Fitting a minibinder to an actinomycete cupin

The site on this cupin from Actinomycetes posed a mixed chemical problem. Its strands placed hydrophobic side chains right beside polar histidines, while the surrounding loops, rich in glycine and proline, offered much bare backbone and few large side chains to grip.

The target sequence was: MGHVFRKGEIGRSPGGTLTFEGGRYGADVSFFLLDAEAGHGPKPHTHPYGEVFGLRSGAARFTVGDATVEAGPGDIVVAEPGEPHGFVSLGPDRLDMACIHAHGHMVTEWLPEQT

The starting binder, of 63 residues, was: KVDYKLYKKIAKEFEELWREVKKENGKILTDKEIEALTTERLAKKYGMTGKEFVKFMDDNKPI

Co-folded model of the target and the binder:
């Protein structure tokens, strides 16, 4: 029998971002449904697995490896396993994107220092 | 600057408080209102405005 999680059954982060780890339910992925104001977004960090960002609305500037790229609605950004990445929401619209971790449980390593 | 240790502590407190606020108000308030009330209470505990609190959490969430 499948699992259905209705709106409001999974807690939201401040600002409205939803977090889901699928490993407990036999799904080998985890994800955020991100909702971020202009100027918000994480500094570079890594995961030991790949991550895919699918943008639905708004725009973001990503740092992925040594590259900096701006992305908008319909764009897909990929961070490979171990690849440093971060982004900032560019505005004026809120950033709405799916952030899919290729693992059932979220694992993060922050970069030691940033200059 | 990233403060992931503090982020994790606050994120756990937020989820716990959110569940309490939802249990007490869920028949009256929308989910957005519940999130906003939880944000206000926890931001105040940590000496932040609601806006500062959301930015801190968004900047330190390891997406």
């Amino acid at each position: 029998m499948g699992h259905v999680f209705r709106k409001g059954e999974i807690g939201r982060s401040p600002g409205g971002t939803l977090t889901f780890e699928g490993g407990r339910y036999g799904a080998d992925v985890s994800f955020f449904l991100l909702d971020a104001e202009a100027g918000h977004g994480p500094k570079p960090h890594t995961h030991p697995y790949g991550e895919v960002f699918g943008l639905r609305s708004g725009a973001a500037r990503f740092t992925v490896g040594d590259a900096t790229v701006e992305a908008g609605p319909g764009d897909i950004v990929v961070a490979e396993p171990g690849e440093p990445h971060g982004f900032v929401s560019l505005g004026p619209d809120r950033l709405d994107m799916a952030c899919i971790h290729a693992h059932g449980h979220m694992v993060t390593e922050w970069l030691p220092e940033q200059t | 600057k990233v403060d992931y240790k503090l982020y994790k502590k606050i994120a756990k407190e937020f989820e716990e408080l959110w569940r309490e606020v939802k249990k007490e108000n869920g028949k009256i308030l929308t989910d957005k209102e519940i999130e906003a009330l939880t944000t206000e209470r926890l931001a105040k505990k940590y000496g932040m405005t609601g806006k500062e609190f959301v930015k801190f959490m968004d900047d330190n969430k390891p997406i």

Nothing was measured in a lab, so every structure and outcome here was a computed prediction. Each mutant was made from the running best and compared with it, and all swaps were in the binder.

The first mutant combined Y4M and I63Y and was predicted to weaken binding. Met4 lay against the target's Trp110, as Tyr4 had. The binder's terminal Ile63 had sat in a pocket of target residues Phe32, Leu34, Phe87 and Cys99, its backbone hydrogen-bonded to His45 and His85. Tyrosine kept these partners and also reached the target's Thr17, Pro42 and His47. Its large, polar-tipped ring may have suited the pocket poorly despite the added contacts, but neither swap was tested alone.

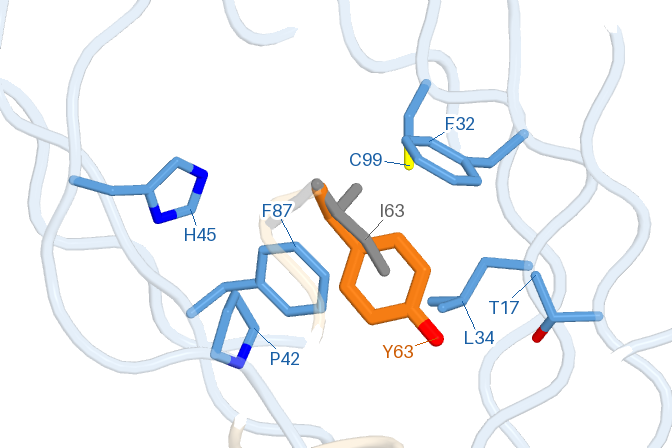
The I63Y swap, with the old side chain gray, the new one orange, and target residues including Phe32, Leu34, Phe87 and Cys99 blue. Throughout, dashed lines are the polar contacts of just the one model drawn; some don't hold up in repeat predictions, and the text doesn't count them.

Y4W with D31E left predicted binding about the same. Trp4 still met the target's Trp110, and the longer Glu31 in helix 2 settled against target Gly8, which Asp31 had only grazed. Neither swap was kept.

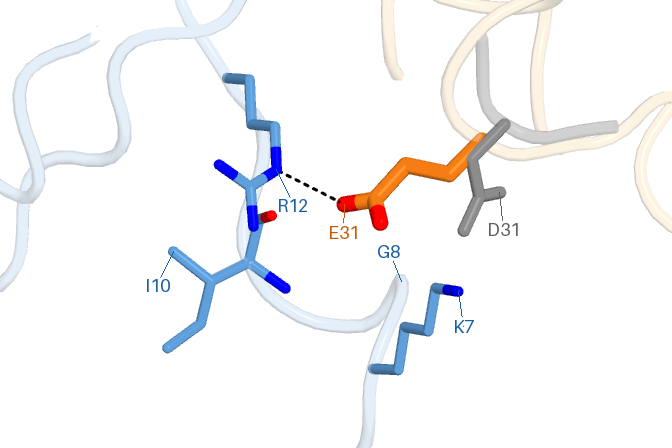
D31E beside target residues Lys7, Gly8, Ile10 and Arg12.

By the model, F14M with D58N made the design far less likely to bind. Phe14 in helix 1 had covered the target's Ser13 and Pro14, and Asp58 in helix 3 had hydrogen-bonded to target His40. The mutant could not be placed reliably, so the cost might have come from losing the aromatic ring, the negative charge or both.

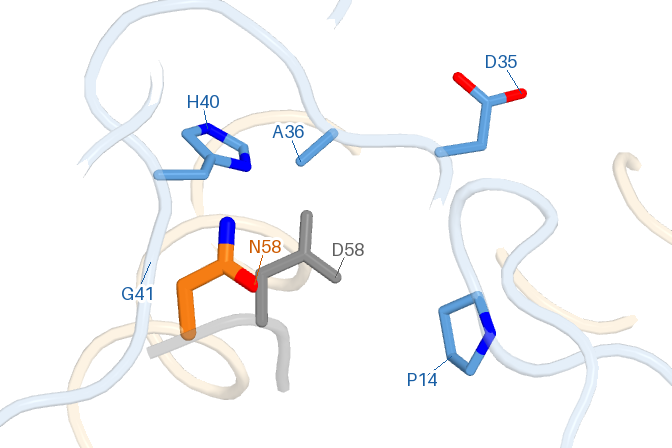
D58N, laid onto the earlier design's pose, near target Pro14, Asp35, His40 and Gly41.

The pair E35S and P62K was predicted to weaken binding sharply. Glu35 in helix 2 had hydrogen-bonded to the backbone of target Gly15, while Pro62 in the binder's tail had rested on target Thr108 and Trp110. No trustworthy complex emerged. Serine may have been too short, or losing proline may have loosened the tail.

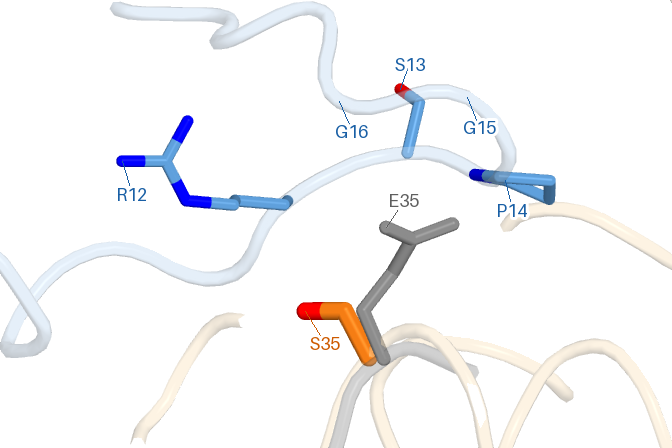
E35S, overlaid on the earlier design's pose, beside the target loop from Arg12 to Gly16.

F53W with I63N also produced a large predicted weakening, and the mutant's position on the target was uncertain. The binder's Phe53 had leaned on target Pro14. Putting a polar amide where isoleucine had filled a greasy pocket was a plausible penalty, though the bulkier tryptophan could have contributed.

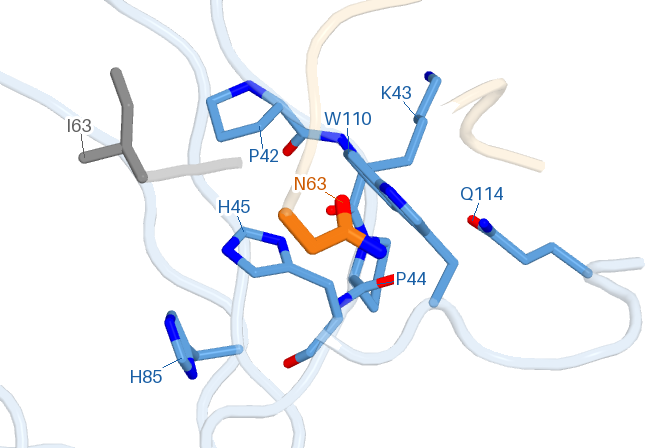
I63N, laid onto the earlier design's pose, with target residues including Pro42, His45, His85 and Trp110.

I63V alone made no appreciable difference to predicted binding. Valine, one carbon smaller, retained the pocket contacts and backbone hydrogen bonds and added a contact with target Pro42. The pocket apparently accepted either branched hydrocarbon. The starting design remained the running best.

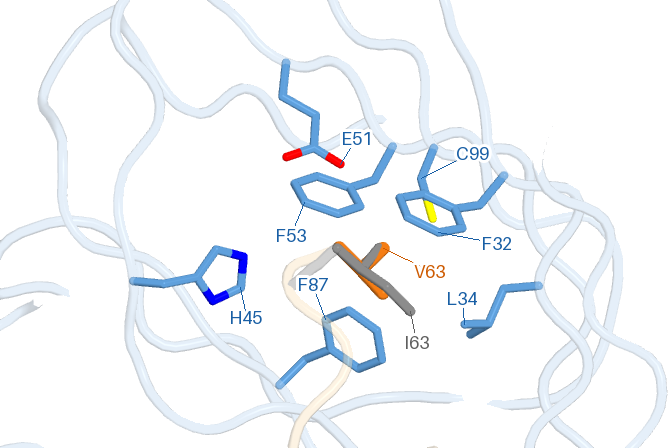
I63V among target residues including Phe32, Leu34, Phe87 and Cys99.

Next came E35D with K61M, which was predicted to strengthen binding. The binder's shorter Asp35 exchanged the bond to target Gly15 for a salt bridge with Arg12, and the binder's Phe14 and Trp18 also came against that arginine. In the tail, Met61 gave up lysine's hydrogen bond to target Ser13 but stayed on Thr17 and Phe32. The new ion pair may have helped, as may an uncharged chain beside the hydrophobic pocket. Both swaps entered the running best.

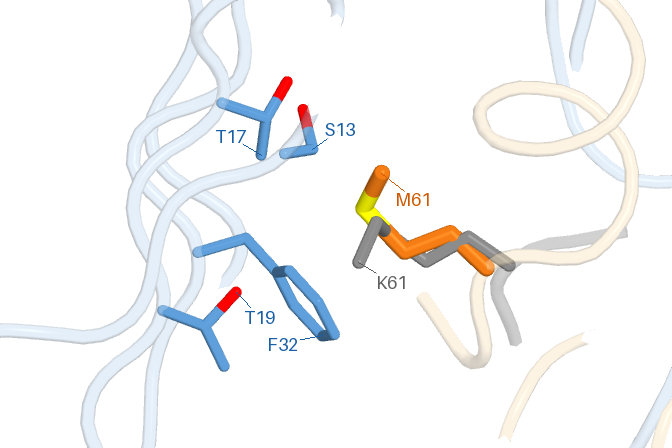
K61M beside target Ser13, Thr17, Thr19 and Phe32.

With K55S and M61S, the design became far less likely to bind, by the model, and had no dependable pose. Lys55 in helix 3 had lain along target His40 and donated a hydrogen bond to the Gly39 backbone. Serine was probably too short to replace either that reach or Met61's cover of target Thr17 and Phe32, though the two losses could not be separated.

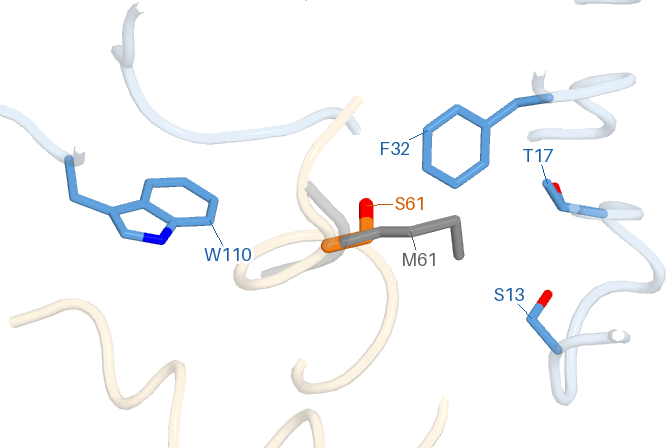
M61S with target Ser13, Thr17, Phe32 and Trp110.

Predicted binding hardly moved with E15L and N60H. Both positions stayed at the fringe, with binder residue 15 skimming target Gly11 and Arg12 and residue 60 brushing Trp110. That loose involvement probably explained the tolerance, and the swaps were dropped.

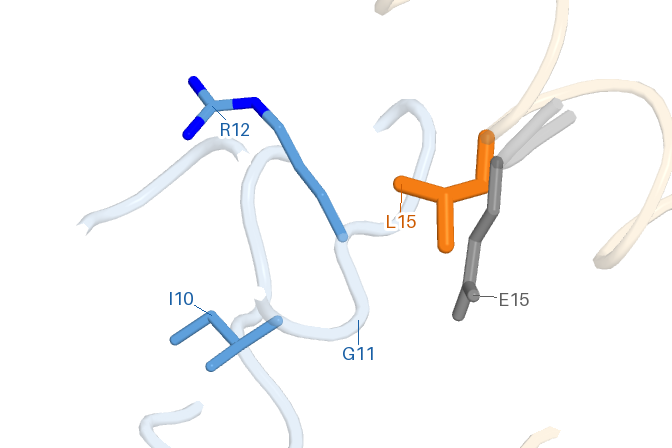
E15L near target Ile10, Gly11 and Arg12.

The single swap V54F was predicted to weaken binding. Valine and phenylalanine at this helix 3 position both touched target Pro14, so the contacts did not explain the loss. The ring may simply have been too bulky for a comfortable fit.

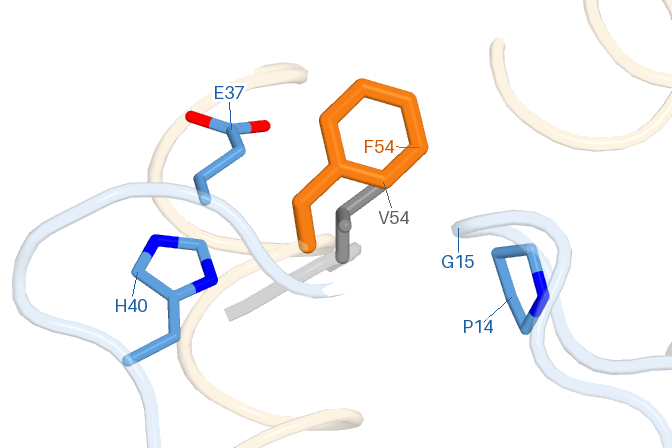
V54F beside target Pro14, Gly15, Glu37 and His40.

D58Y left the design about as likely to bind, by the model. Tyrosine lost aspartate's hydrogen bond to target His40 but still touched that ring, spread across target residues Gly15, Leu34, Asp35 and Ala36, and hydrogen-bonded to the target's Thr17 and Asp35 backbone. Meanwhile, the binder's Lys55 lost its hold on target Gly39 and His40. Gains and losses seemed to cancel, and Asp58 stayed.

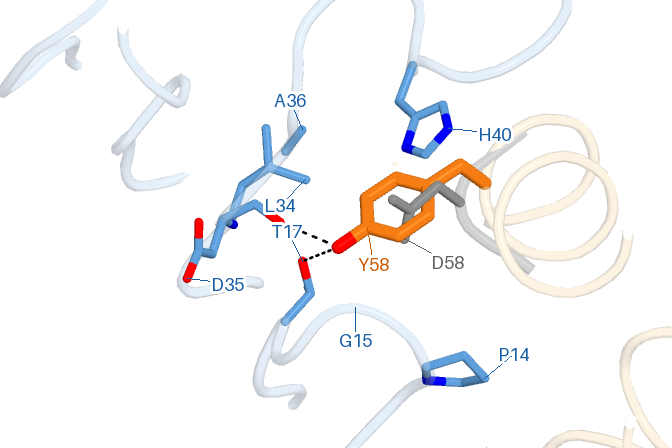
D58Y among target residues including Thr17, Leu34, Asp35 and His40.

F53L was likewise neutral in the prediction and was not retained. Leucine took over phenylalanine's contact with target Pro14, suggesting that a hydrophobic surface sufficed here without an aromatic ring.

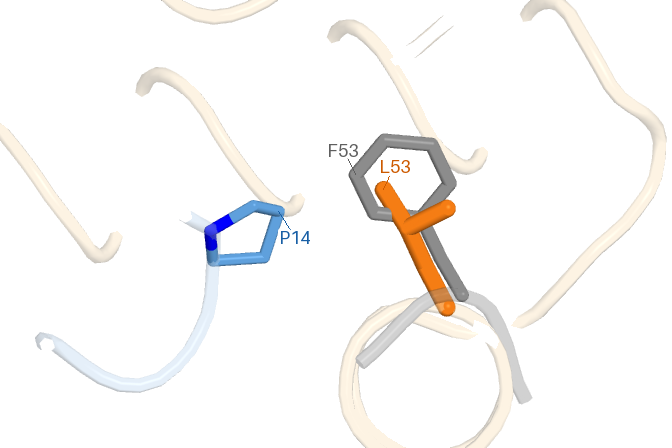
F53L next to target Pro14.

Combining K1G with I63V made the design more likely to bind, by the model. The binder's Lys1 had only grazed target Thr115, and glycine made no lasting contact. Val63 kept isoleucine's partners, including backbone bonds to target His45, His47 and His85, and regained Leu34, which the running best had lost. Because I63V had been neutral in the starting design, the gain could have reflected Gly1, the changed background or both. This mutant became the running best.

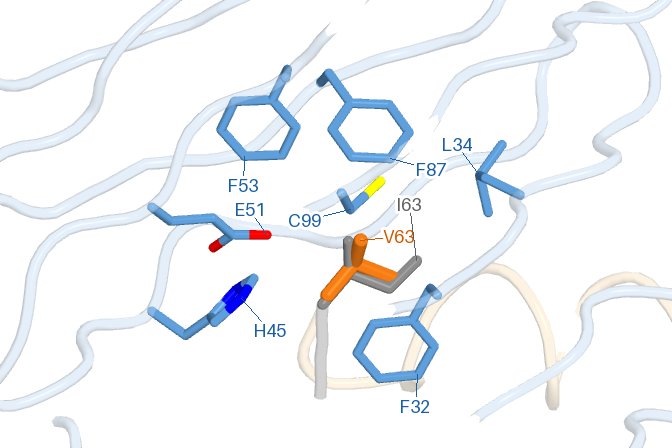
I63V with target residues including Phe32, Leu34, His45 and Phe87.

K55L together with D58N was predicted to weaken binding greatly. Leu55 no longer engaged target Gly39 or His40, although Asn58 still hydrogen-bonded to His40. Farther along the binder, Asp59 lost its bond to the target's Gly41 backbone, and Val63 lost those to His47 and His85. The polar face of helix 3 thus appeared to help seat the tail, though neither swap could be blamed alone.

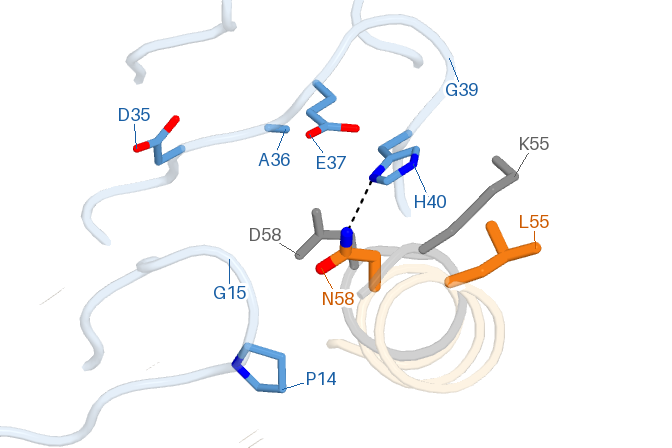
D58N and K55L near target residues including Glu37, Gly39 and His40.

D59Y brought no clear change in predicted binding. Tyr59 traded aspartate's bond to the target's Gly41 backbone for contact with Pro42 and Lys43, including a backbone-to-backbone hydrogen bond with the latter. The binder's Asn60 also bonded to Lys43, but Val63 lost its bond to target His85. The exchange looked even, and Asp59 remained.

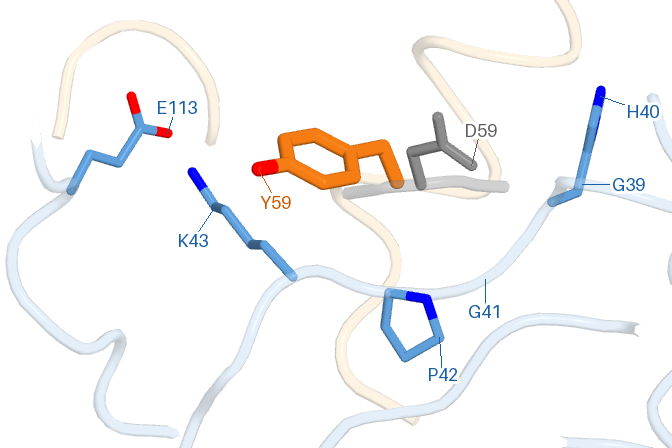
D59Y alongside target residues Gly39 through Lys43 and Glu113.

D35H, on its own, was predicted to strengthen binding. The salt bridge to target Arg12 disappeared, but histidine lay against Arg12 and Pro14 and hydrogen-bonded to the Ser13 backbone. The binder's Phe14 and Trp18 left Arg12, with Trp18 returning to target Gly11. A ring that could both pack and hydrogen-bond seemed to suit this loop better than a charge pair, and His35 joined the running best.

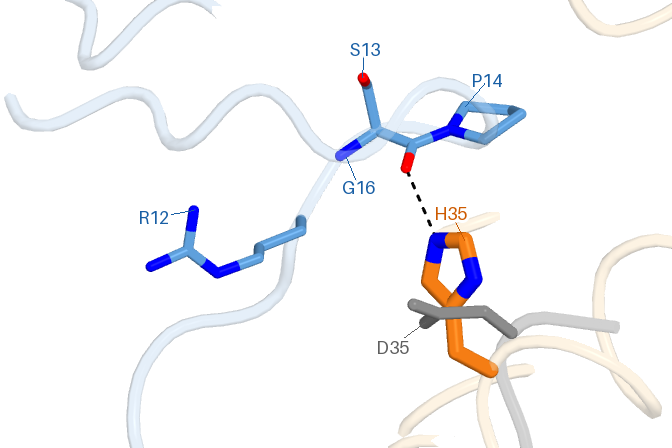
D35H beside target Arg12, Ser13, Pro14 and Gly16.

After D58V, the design was much less likely to bind, by the model. Valine still touched target His40 but could not hydrogen-bond to it. Tyrosine had lost the same bond without penalty while finding other partners, so this position seemed to need a polar attachment of some kind. Asparagine had offered one, but was only tried alongside other swaps. Asp58 was kept.

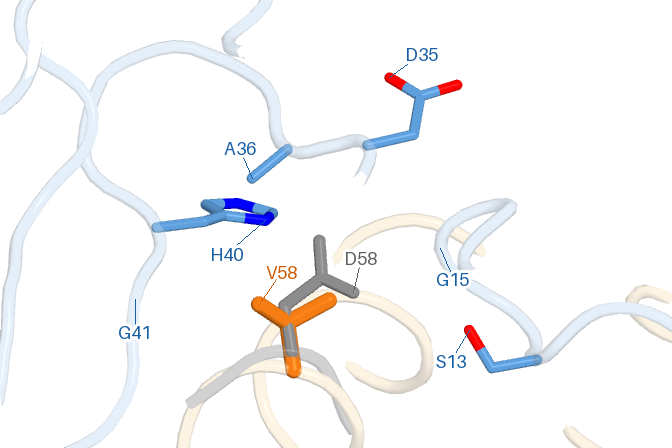
D58V with target residues including Asp35, Ala36, His40 and Gly41.

The best design overall carried K1G, E35H, K61M and I63V, and was predicted to be far more likely to bind than the start. Its sequence was: GVDYKLYKKIAKEFEELWREVKKENGKILTDKEIHALTTERLAKKYGMTGKEFVKFMDDNMPV

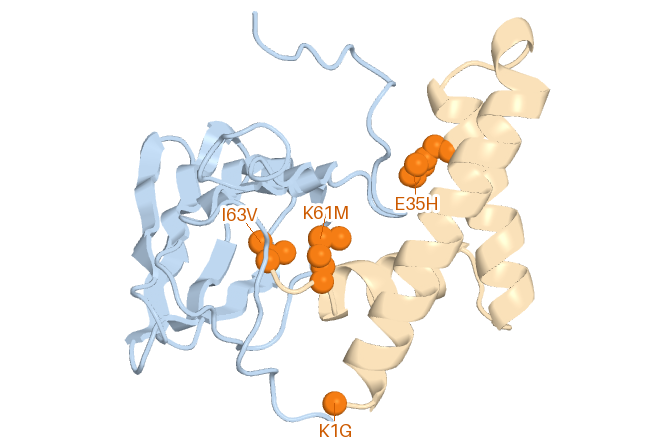
The whole final complex, with the target pale blue, the binder pale orange and the side chains that differ from the start as orange spheres.

Taken together, the predictions favored a binder that held the target's pocket and the loops on either side. For the pocket, they favored valine or isoleucine at binder position 63, with its backbone bonded to the target's histidines, preceded by Met61 and Pro62. For the target loop around Pro14, they favored histidine at binder position 35 and a hydrophobic patch of Phe14, Trp18, Val54, Met57 and phenylalanine or leucine at 53. For the target loop around His40, they favored hydrogen bonds from the binder's Lys55, Asp58 and Asp59, with tyrosine tolerated at either 58 or 59.

The clearest things to avoid, by the model, were valine at binder position 58 and phenylalanine at 54. Paired swaps argued less directly against tyrosine or asparagine at 63, asparagine at 58, serine at 35 or 61, and the loss of Phe14, Lys55 or Pro62.